# Side-chain replacements in a minibinder against HemS

Target, the bacterial hemin transport protein HemS: MLKVVNVLEDASEKNIPIMVFVGNRGIIQIHTGNVKKTLWHQQWFNVMDPDFNLHLDVTKIAEAWIVKKPTEDGEVTAIEVFNKEGDFIVQFFGKRKPGIPELQEWKDLVAELEK

Starting minibinder, 94 residues: SQLNDRPYRTTVSPLGDADPARVRAAERRAAIRSRAVDEIYRAVDRSGARSIGEKLRVAEAAYFRTKRRFRRRGIRVPISLAGALIDVLVAYGV

Modelled complex:
């Protein structure tokens, strides 16, 4: 639980741009960029950037897993977050673009948490 | 594309402390998920879909076909439609 937030805070502090995927039955939203302004309000961890708001209720997190996925541009290292019913909440990984592999700084950051 | 020549395969590890039984269960789910997403990705690739909208349309149809096939074999696909579509988009470098 706290490790999910720590990853986001560390990436923000180190200026490592990330990608954020959320979705449900009808939508997939993808955000790419640095996370600059973070704050807590009760159980909510919040990103309050000018063009990006993320509000994560940490009490809803039951599992978080590091998932390494193959892509046409190399392996990506995702952090996948699930509730107690096994429903997908959110997924994070390092910045990438078609033809550009995921940032090594992100891979290194996540690798330190596997210990 | 190089991904087409290899099975789609994910690996999973815990973020934080997890008991071994939970890790093994996650590994089993990841294996099933990998097989399901591989089928979906291959269906998209064989379709020749070029636009992202076409890829998502083909992937959705393939997801439900794969889910039905697995269910007939007594296997529950451990990923939602949204999760599977994200895996396919990520695989194509979105």
């Amino acid at each position: 639980m706290l490790k999910v937030v720590n990853v986001l805070e560390d990436a923000s502090e180190k200026n490592i741009p990330i990608m954020v995927f959320v979705g449900n039955r009808g939508i997939i939203q993808i955000h790419t960029g640095n996370v600059k302004k973070t704050l807590w309000h009760q159980q909510w961890f919040n990103v309050m950037d000018p063009d990006f708001n993320l509000h994560l209720d940490v009490t809803k997190i039951a599992e978080a897993w590091i998932v390494k996925k193959p892509t046409e541009d190399g392996e990506v290292t995702a952090i996948e977050v699930f509730n107690k019913e096994g429903d997908f909440i959110v997924q994070f990984f390092g910045k990438r673009k078609p033809g550009i592999p995921e940032l090594q700084e992100w891979k290194d950051l996540v690798a330190e948490l596997e210990k | 594309s190089q991904l087409n020549d290899r099975p789609y395969r994910t690996t999973v590890s815990p973020l934080g402390d997890a008991d071994p039984a939970r890790v093994r269960a996650a590994e089993r789910r990841a294996a099933i998920r990998s097989r399901a997403v591989d089928e979906i990705y291959r269906a998209v690739d064989r379709s020749g879909a070029r636009s992202i909208g076409e890829k998502l349309r083909v992937a959705e149809a393939a997801y439900f076909r794969t889910k039905r096939r697995f269910r007939r074999r007594g296997i529950r696909v451990p990923i939602s439609l949204a999760g599977a579509l994200i895996d396919v988009l990520v695989a194509y470098g979105v």

The binder's short strand pairs with the target strand carrying Ile66 and Lys68, and its flanking loops rest on the surrounding surface. Helix 1 faces target Glu63, Trp65 and Glu80, while helix 3 covers a hydrophobic patch around target Phe21, Ile28 and Phe93. All structures here are models, and all outcomes are predictions, not measurements.

Each round modifies the template, meaning the best design so far.

## 1. Leucine in place of Pro14

Pro14, in the loop after the binder's strand, rests against target Trp65. The replacement scores below the template.

The pose shifts, and Leu14 reaches target Val4, Ala64, Ile66, Ile79 and Leu113 as well as Trp65. Binder Leu15 already serves that pocket in the template, so the new leucine may simply pull the loop out of register.

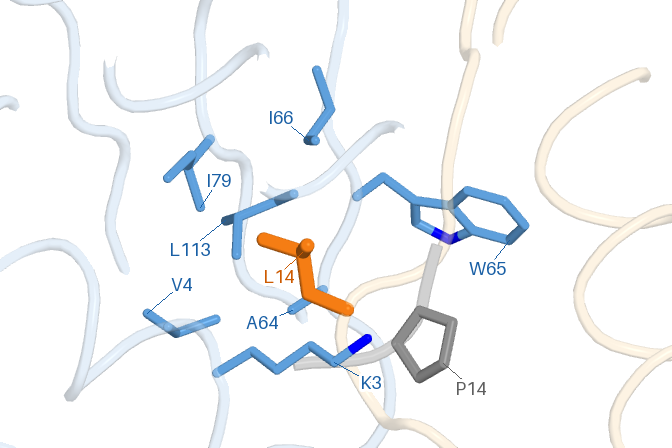
Leucine (orange) in place of Pro14 (gray), with target residues including Val4, Trp65 and Ile66 in blue and the old binder overlaid on the new pose. These views use one predicted model apiece and draw its polar contacts as dashes; the discussion ignores those that don't recur across predictions.

## 2. Histidine in place of Val90

Val90 in helix 3 touches target Phe21, Val76 and Phe93, and its backbone hydrogen-bonds to target Arg96. Histidine is predicted to destabilize the complex.

It adds a hydrogen bond to Arg96 but loses Val76. A polar ring probably suits this hydrophobic patch less well than valine does.

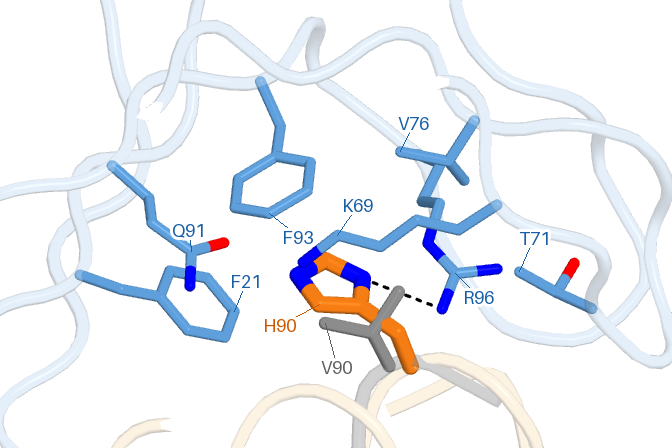
Histidine in place of Val90, among target Phe21, Val76, Phe93 and Arg96.

## 3. Lysine in place of Leu3

Leu3, in the N-terminal loop, lies against target Pro70 and Thr71. This replacement is expected to hurt.

Lysine finds no lasting partner, and binder Ser1 leaves target Glu72. The leucine appears to hold down the end of the chain through nonpolar contact.

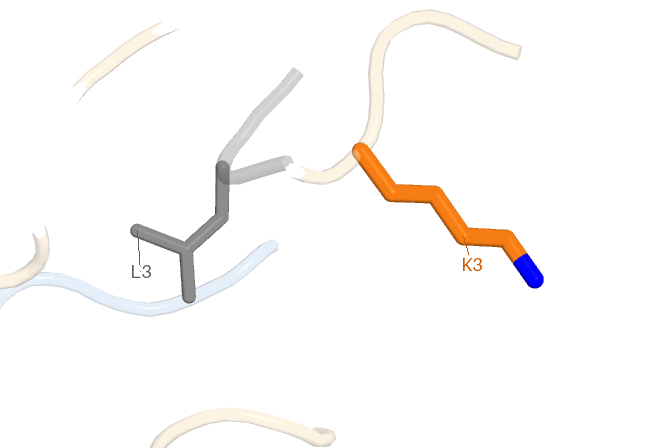
Lysine in place of Leu3, with the old binder overlaid on the new pose.

## 4. Methionine in place of Ile86

From helix 3, Ile86 meets target Phe21, Ile28 and Phe88. The methionine variant scores below the template.

Those partners remain, but binder Ala82 and Leu85 lose target Asn24 and Ile28, and binder Tyr41 loses its hydrogen bond to target Glu72. The longer, unbranched side chain may change how the helix sits.

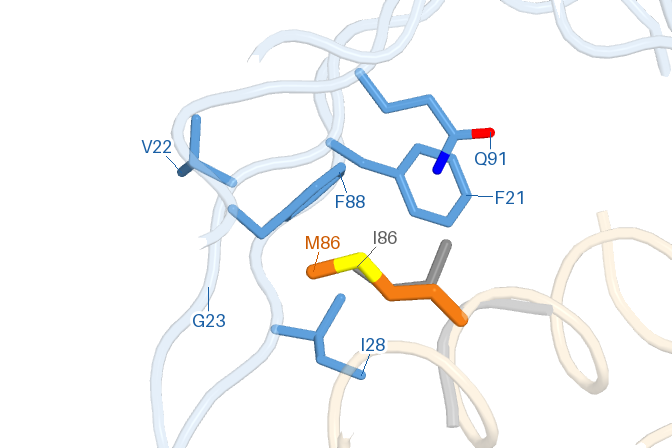
Methionine in place of Ile86, beside target Phe21, Ile28 and Phe88.

## 5. Methionine in place of Val12

Val12 sits in the binder's strand, touching target Trp65. The predicted effect is to destabilize the complex.

Met12 reaches both Trp65 and Val67 of the target, but binder Thr10 loses Val67 and binder Leu3 loses target Pro70. The extra length seems to gain contact at its neighbors' expense.

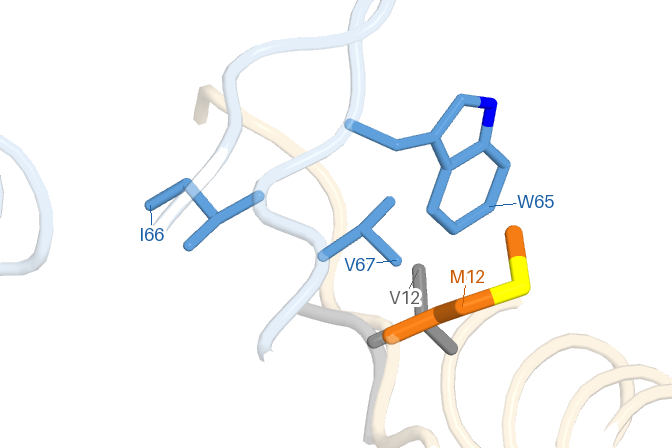
Methionine in place of Val12, with target Trp65, Ile66 and Val67.

## 6. Glutamate in place of Ser13

Ser13, also in the strand, pairs its backbone with target Ile66 and hydrogen-bonds to target Glu114. Glutamate here is expected to hurt.

The pairing survives and a salt bridge forms with target Lys68, but the new carboxylate lies close to Glu114. Trading a hydrogen bond for charge repulsion likely outweighs the bridge.

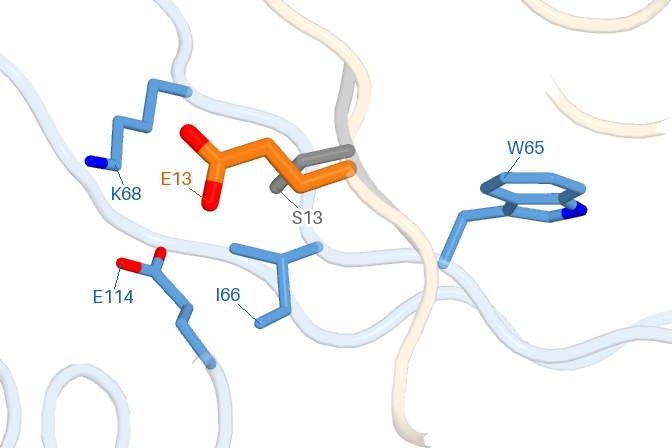
Glutamate in place of Ser13, near target Ile66, Lys68 and Glu114.

## 7. Threonine in place of Val90, phenylalanine in place of Gly93

Val90 contacts target Phe21, Val76 and Phe93, while Gly93, in the C-terminal loop, only grazes the target around Asp73 and Pro98. The pair scores below the template.

Thr90 loses Phe21 and Val76, and the binder's new phenylalanine merely brushes Pro98. A hydroxyl in a hydrophobic patch or a largely unused ring could be responsible; their effects are not separated.

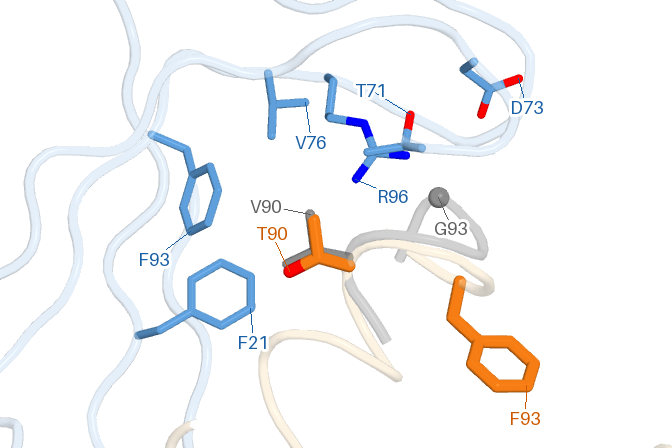
Threonine in place of Val90 and phenylalanine in place of Gly93, with target Phe21, Val76, Phe93 and Arg96.

## 8. Valine in place of Tyr8

Tyr8, in the N-terminal loop, leans on target Pro70. Valine scores far below the template.

It hardly reaches Pro70, and binder Ser1, Leu3 and Thr10 also lose contacts. Aromatic rings stack well on proline, and this one probably steadies the whole loop.

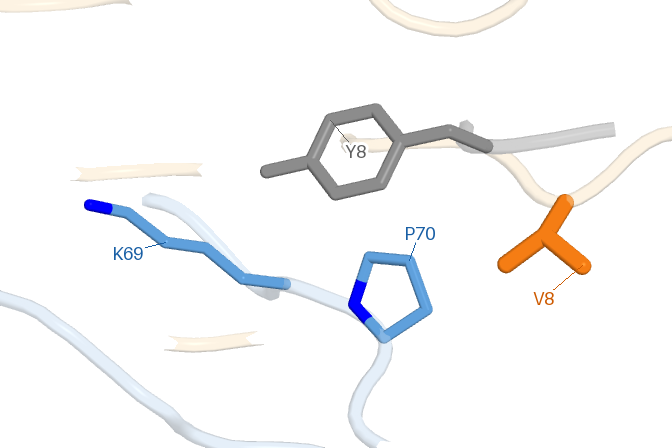
Valine in place of Tyr8, beside target Lys69 and Pro70.

## 9. Proline in place of Leu15, isoleucine in place of Arg33

Loop residue Leu15 fills the pocket around target Val4, Ile66, Ile79 and Leu113 and makes a backbone hydrogen bond with target Ala64. Arg33 in helix 1 forms a salt bridge with target Glu80, close to target Lys69. Together the replacements are predicted to destabilize the complex.

Pro15 touches only target Lys3, Ile33 has no consistent partner, and the pose shifts, breaking the pairing of binder Thr11 with target Lys68. Proline lacks leucine's reach and backbone NH, a plausible cause, though the lost salt bridge may also matter.

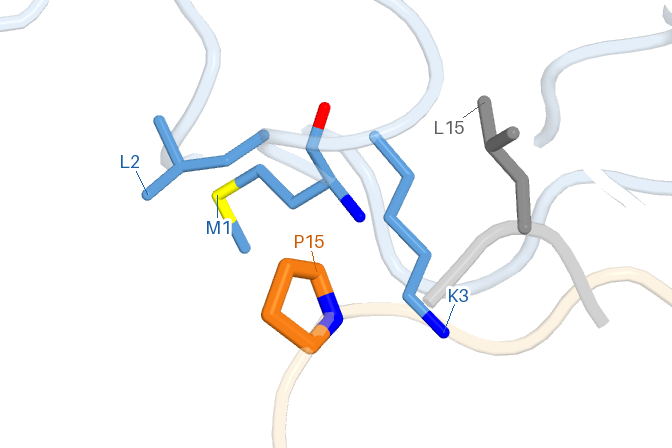
Proline in place of Leu15, near target Met1, Leu2 and Lys3, with the old binder overlaid on the new pose.

## 10. Valine in place of Arg29

Arg29 in helix 1 forms a salt bridge with target Glu63. The replacement is expected to hurt.

Valine makes no stable contact, and binder Thr10 and Val12 lose target Lys69 and Trp65. The charge pair may help position this side of the binder.

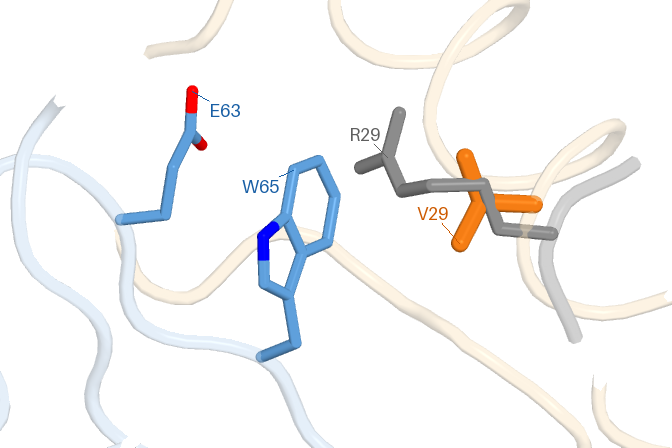
Valine in place of Arg29, with target Glu63 and Trp65.

## 11. Proline in place of Gln2, serine in place of Arg73

Neither Gln2, in the N-terminal loop, nor Arg73, in helix 2, has a regular target partner. The combination scores above the template, and both replacements are carried forward.

Pro2 takes over from binder Ser1 against target Glu72, while Ser73 stays out of the interface. Binder Ala82 gains target Phe88, although binder Leu15 and Tyr41 lose hydrogen bonds. Proline may stiffen the terminus usefully, but neither replacement is tested alone.

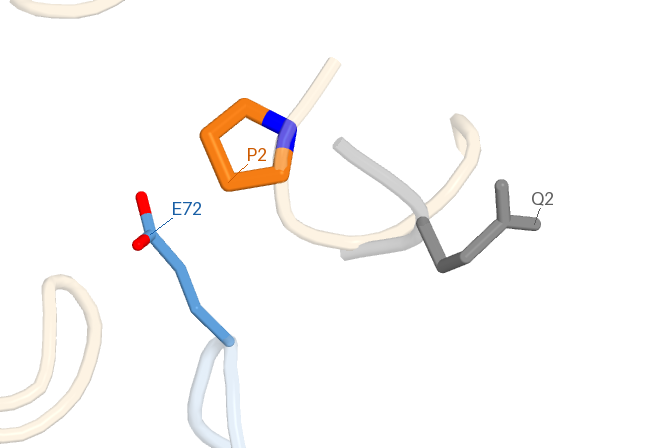
Proline in place of Gln2, beside target Glu72, with the old binder overlaid on the new pose.

## 12. Alanine in place of Val12

In the new template, Val12 still touches target Trp65. Alanine is predicted to destabilize the complex greatly.

It only skims target Ile66 and Val67. In helix 1, Arg22 loses its salt bridge to target Glu63 and Val23 leaves Trp65. Valine's bulk likely supports the junction of strand, helix and target.

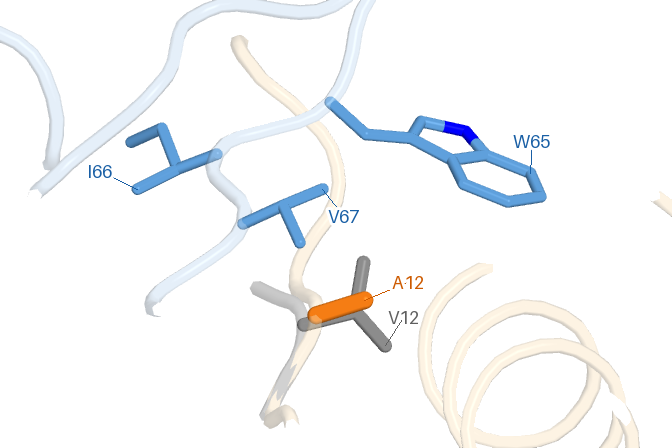
Alanine in place of Val12, facing target Trp65, Ile66 and Val67.

## 13. Glutamate in place of Arg9

Loop residue Arg9 makes only glancing contact with target Lys68 and Pro70. The charge reversal scores below the template.

Glu9 is just as peripheral, and distant binder Ala82 loses target Phe88. The contacts offer no clear explanation.

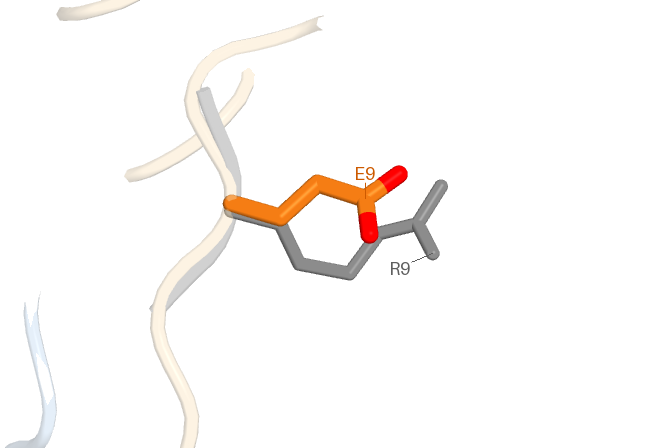
Glutamate in place of binder Arg9.

## 14. Tryptophan in place of Tyr8

The ring of Tyr8 lies on target Pro70. Tryptophan is predicted to stabilize the complex and joins the template.

Trp8 covers target Lys69 as well as Pro70, while binder Thr10 exchanges its Lys69 contact for a hydrogen bond to the backbone of target Lys68. Taken with round 8, this suggests that the position rewards a broad aromatic surface.

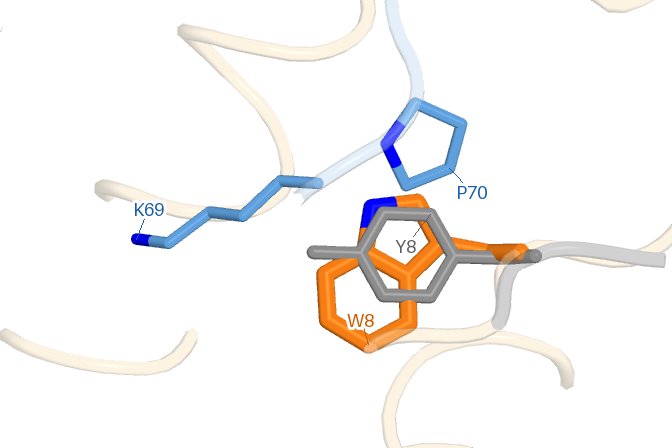
Tryptophan in place of Tyr8, beside target Lys69 and Pro70.

## 15. Isoleucine in place of Thr10

Thr10, just before the strand, now touches target Val67 and bonds to the backbone of target Lys68. Isoleucine is expected to help, and it is kept.

Ile10 gives up the hydrogen bond and spans target Val67 and Lys69. Binder Tyr92 gains target Glu72, while binder Trp8 loses Lys69 and helix 3 loses contacts with target Phe88. Isoleucine keeps threonine's branching and probably better matches the valine and the hydrocarbon stem of the lysine.

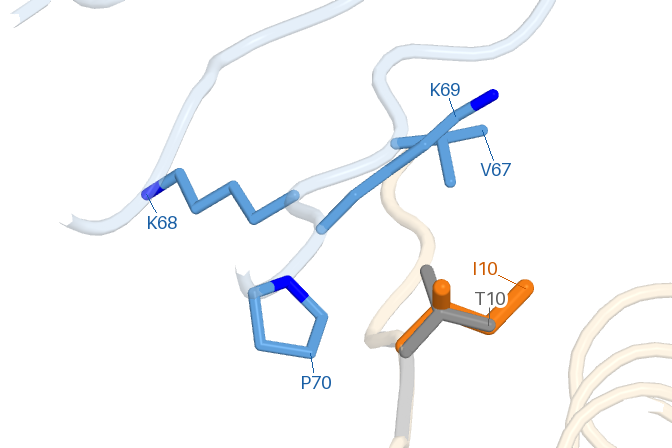
Isoleucine in place of Thr10, along target Val67, Lys68, Lys69 and Pro70.

## 16. Leucine in place of Val23

Val23 in helix 1 sits against target Trp65. Leucine scores about level with the template, so valine stays.

Leu23 keeps that contact, and binder Val12, Ala18 and Arg22 also meet the tryptophan, though Val12 leaves target Val67. The packing seems to rearrange without net benefit.

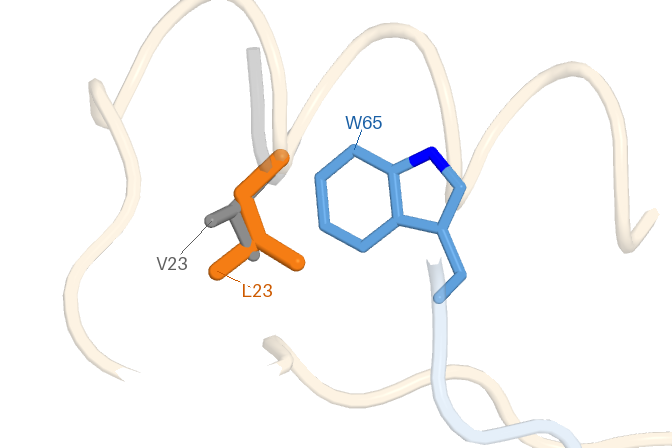
Leucine in place of Val23, next to target Trp65.

## 17. Lysine in place of Arg9

Arg9 remains at the fringe of target Lys68 and Pro70. Lysine is expected to make little difference and is not adopted.

The contacts are unchanged. Alongside round 13, this hints that positive charge suits the position better than negative, for reasons the contacts do not show.

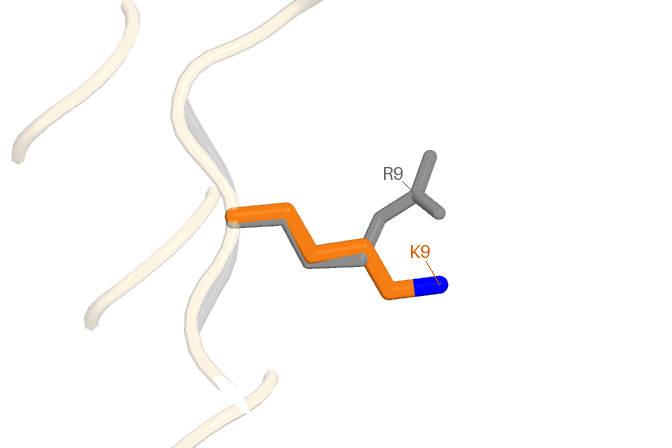
Lysine in place of binder Arg9.

## 18. Lysine in place of Val12

In the current template, Val12 rests on target Val67. The lysine variant scores far below it.

Lys12 touches target Trp65 and Val67, but binder Val23 loses Trp65. An unpaired charge is probably costly in this nonpolar spot. With methionine and alanine also disfavored, valine's compact, strand-favoring shape seems to matter.

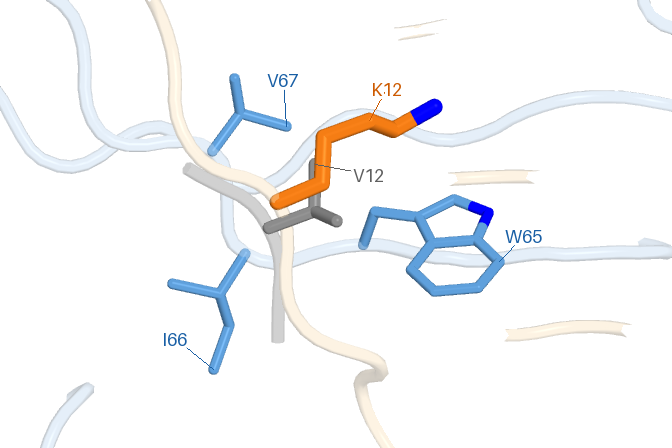
Lysine in place of Val12, with target Trp65, Ile66 and Val67.

## The final design and what HemS wants

The best design is the template from round 15: SPLNDRPWRITVSPLGDADPARVRAAERRAAIRSRAVDEIYRAVDRSGARSIGEKLRVAEAAYFRTKRRFRRSGIRVPISLAGALIDVLVAYGV

It carries Pro2, Trp8, Ile10 and Ser73, scores far above the starting design, and has a confidently predicted interface.

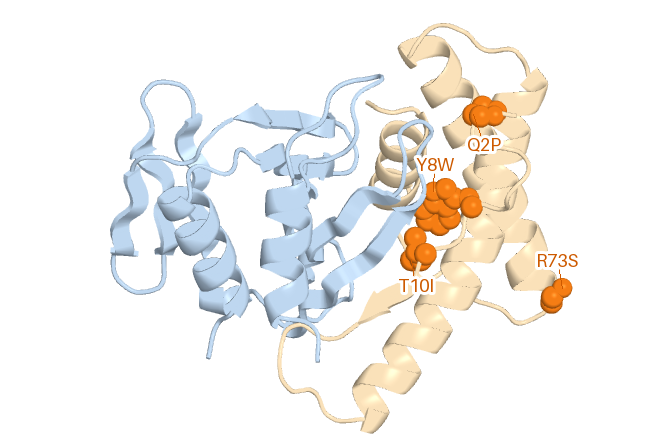
The final complex, with the target pale blue, the binder pale orange and side chains that differ from the start as orange spheres.

The predictions favor a binder that pairs its backbone with target Ile66 and Lys68 and surrounds that pairing with well-fitted nonpolar side chains. That means leucine at binder position 3 and a large aromatic at 8 against target Pro70, isoleucine at 10 over target Val67 and Lys69, and valine at 12. Beyond the strand, they favor keeping Pro14 on target Trp65 and probably Leu15 in its pocket, although that leucine is changed only as part of a pair.

On helix 3, the models prefer the branched hydrophobic residues Ile86 and Val90 against the patch around target Phe21. The favored polar contacts are complementary ones, with binder Ser13 facing target Glu114 and binder Arg29 facing target Glu63. Binder Pro2 and Ser73 are supported only together, while lysine at 9 and leucine at 23 are tolerated.

The predictions argue against shrinking binder positions 8 or 12, using flexible methionine at 12 or 86, putting charged or polar groups at 3, 12 or 90, and placing glutamate at 9 or 13. An added contact is not enough, as several replacements touch more of the target yet score lower while their neighbors lose their hold.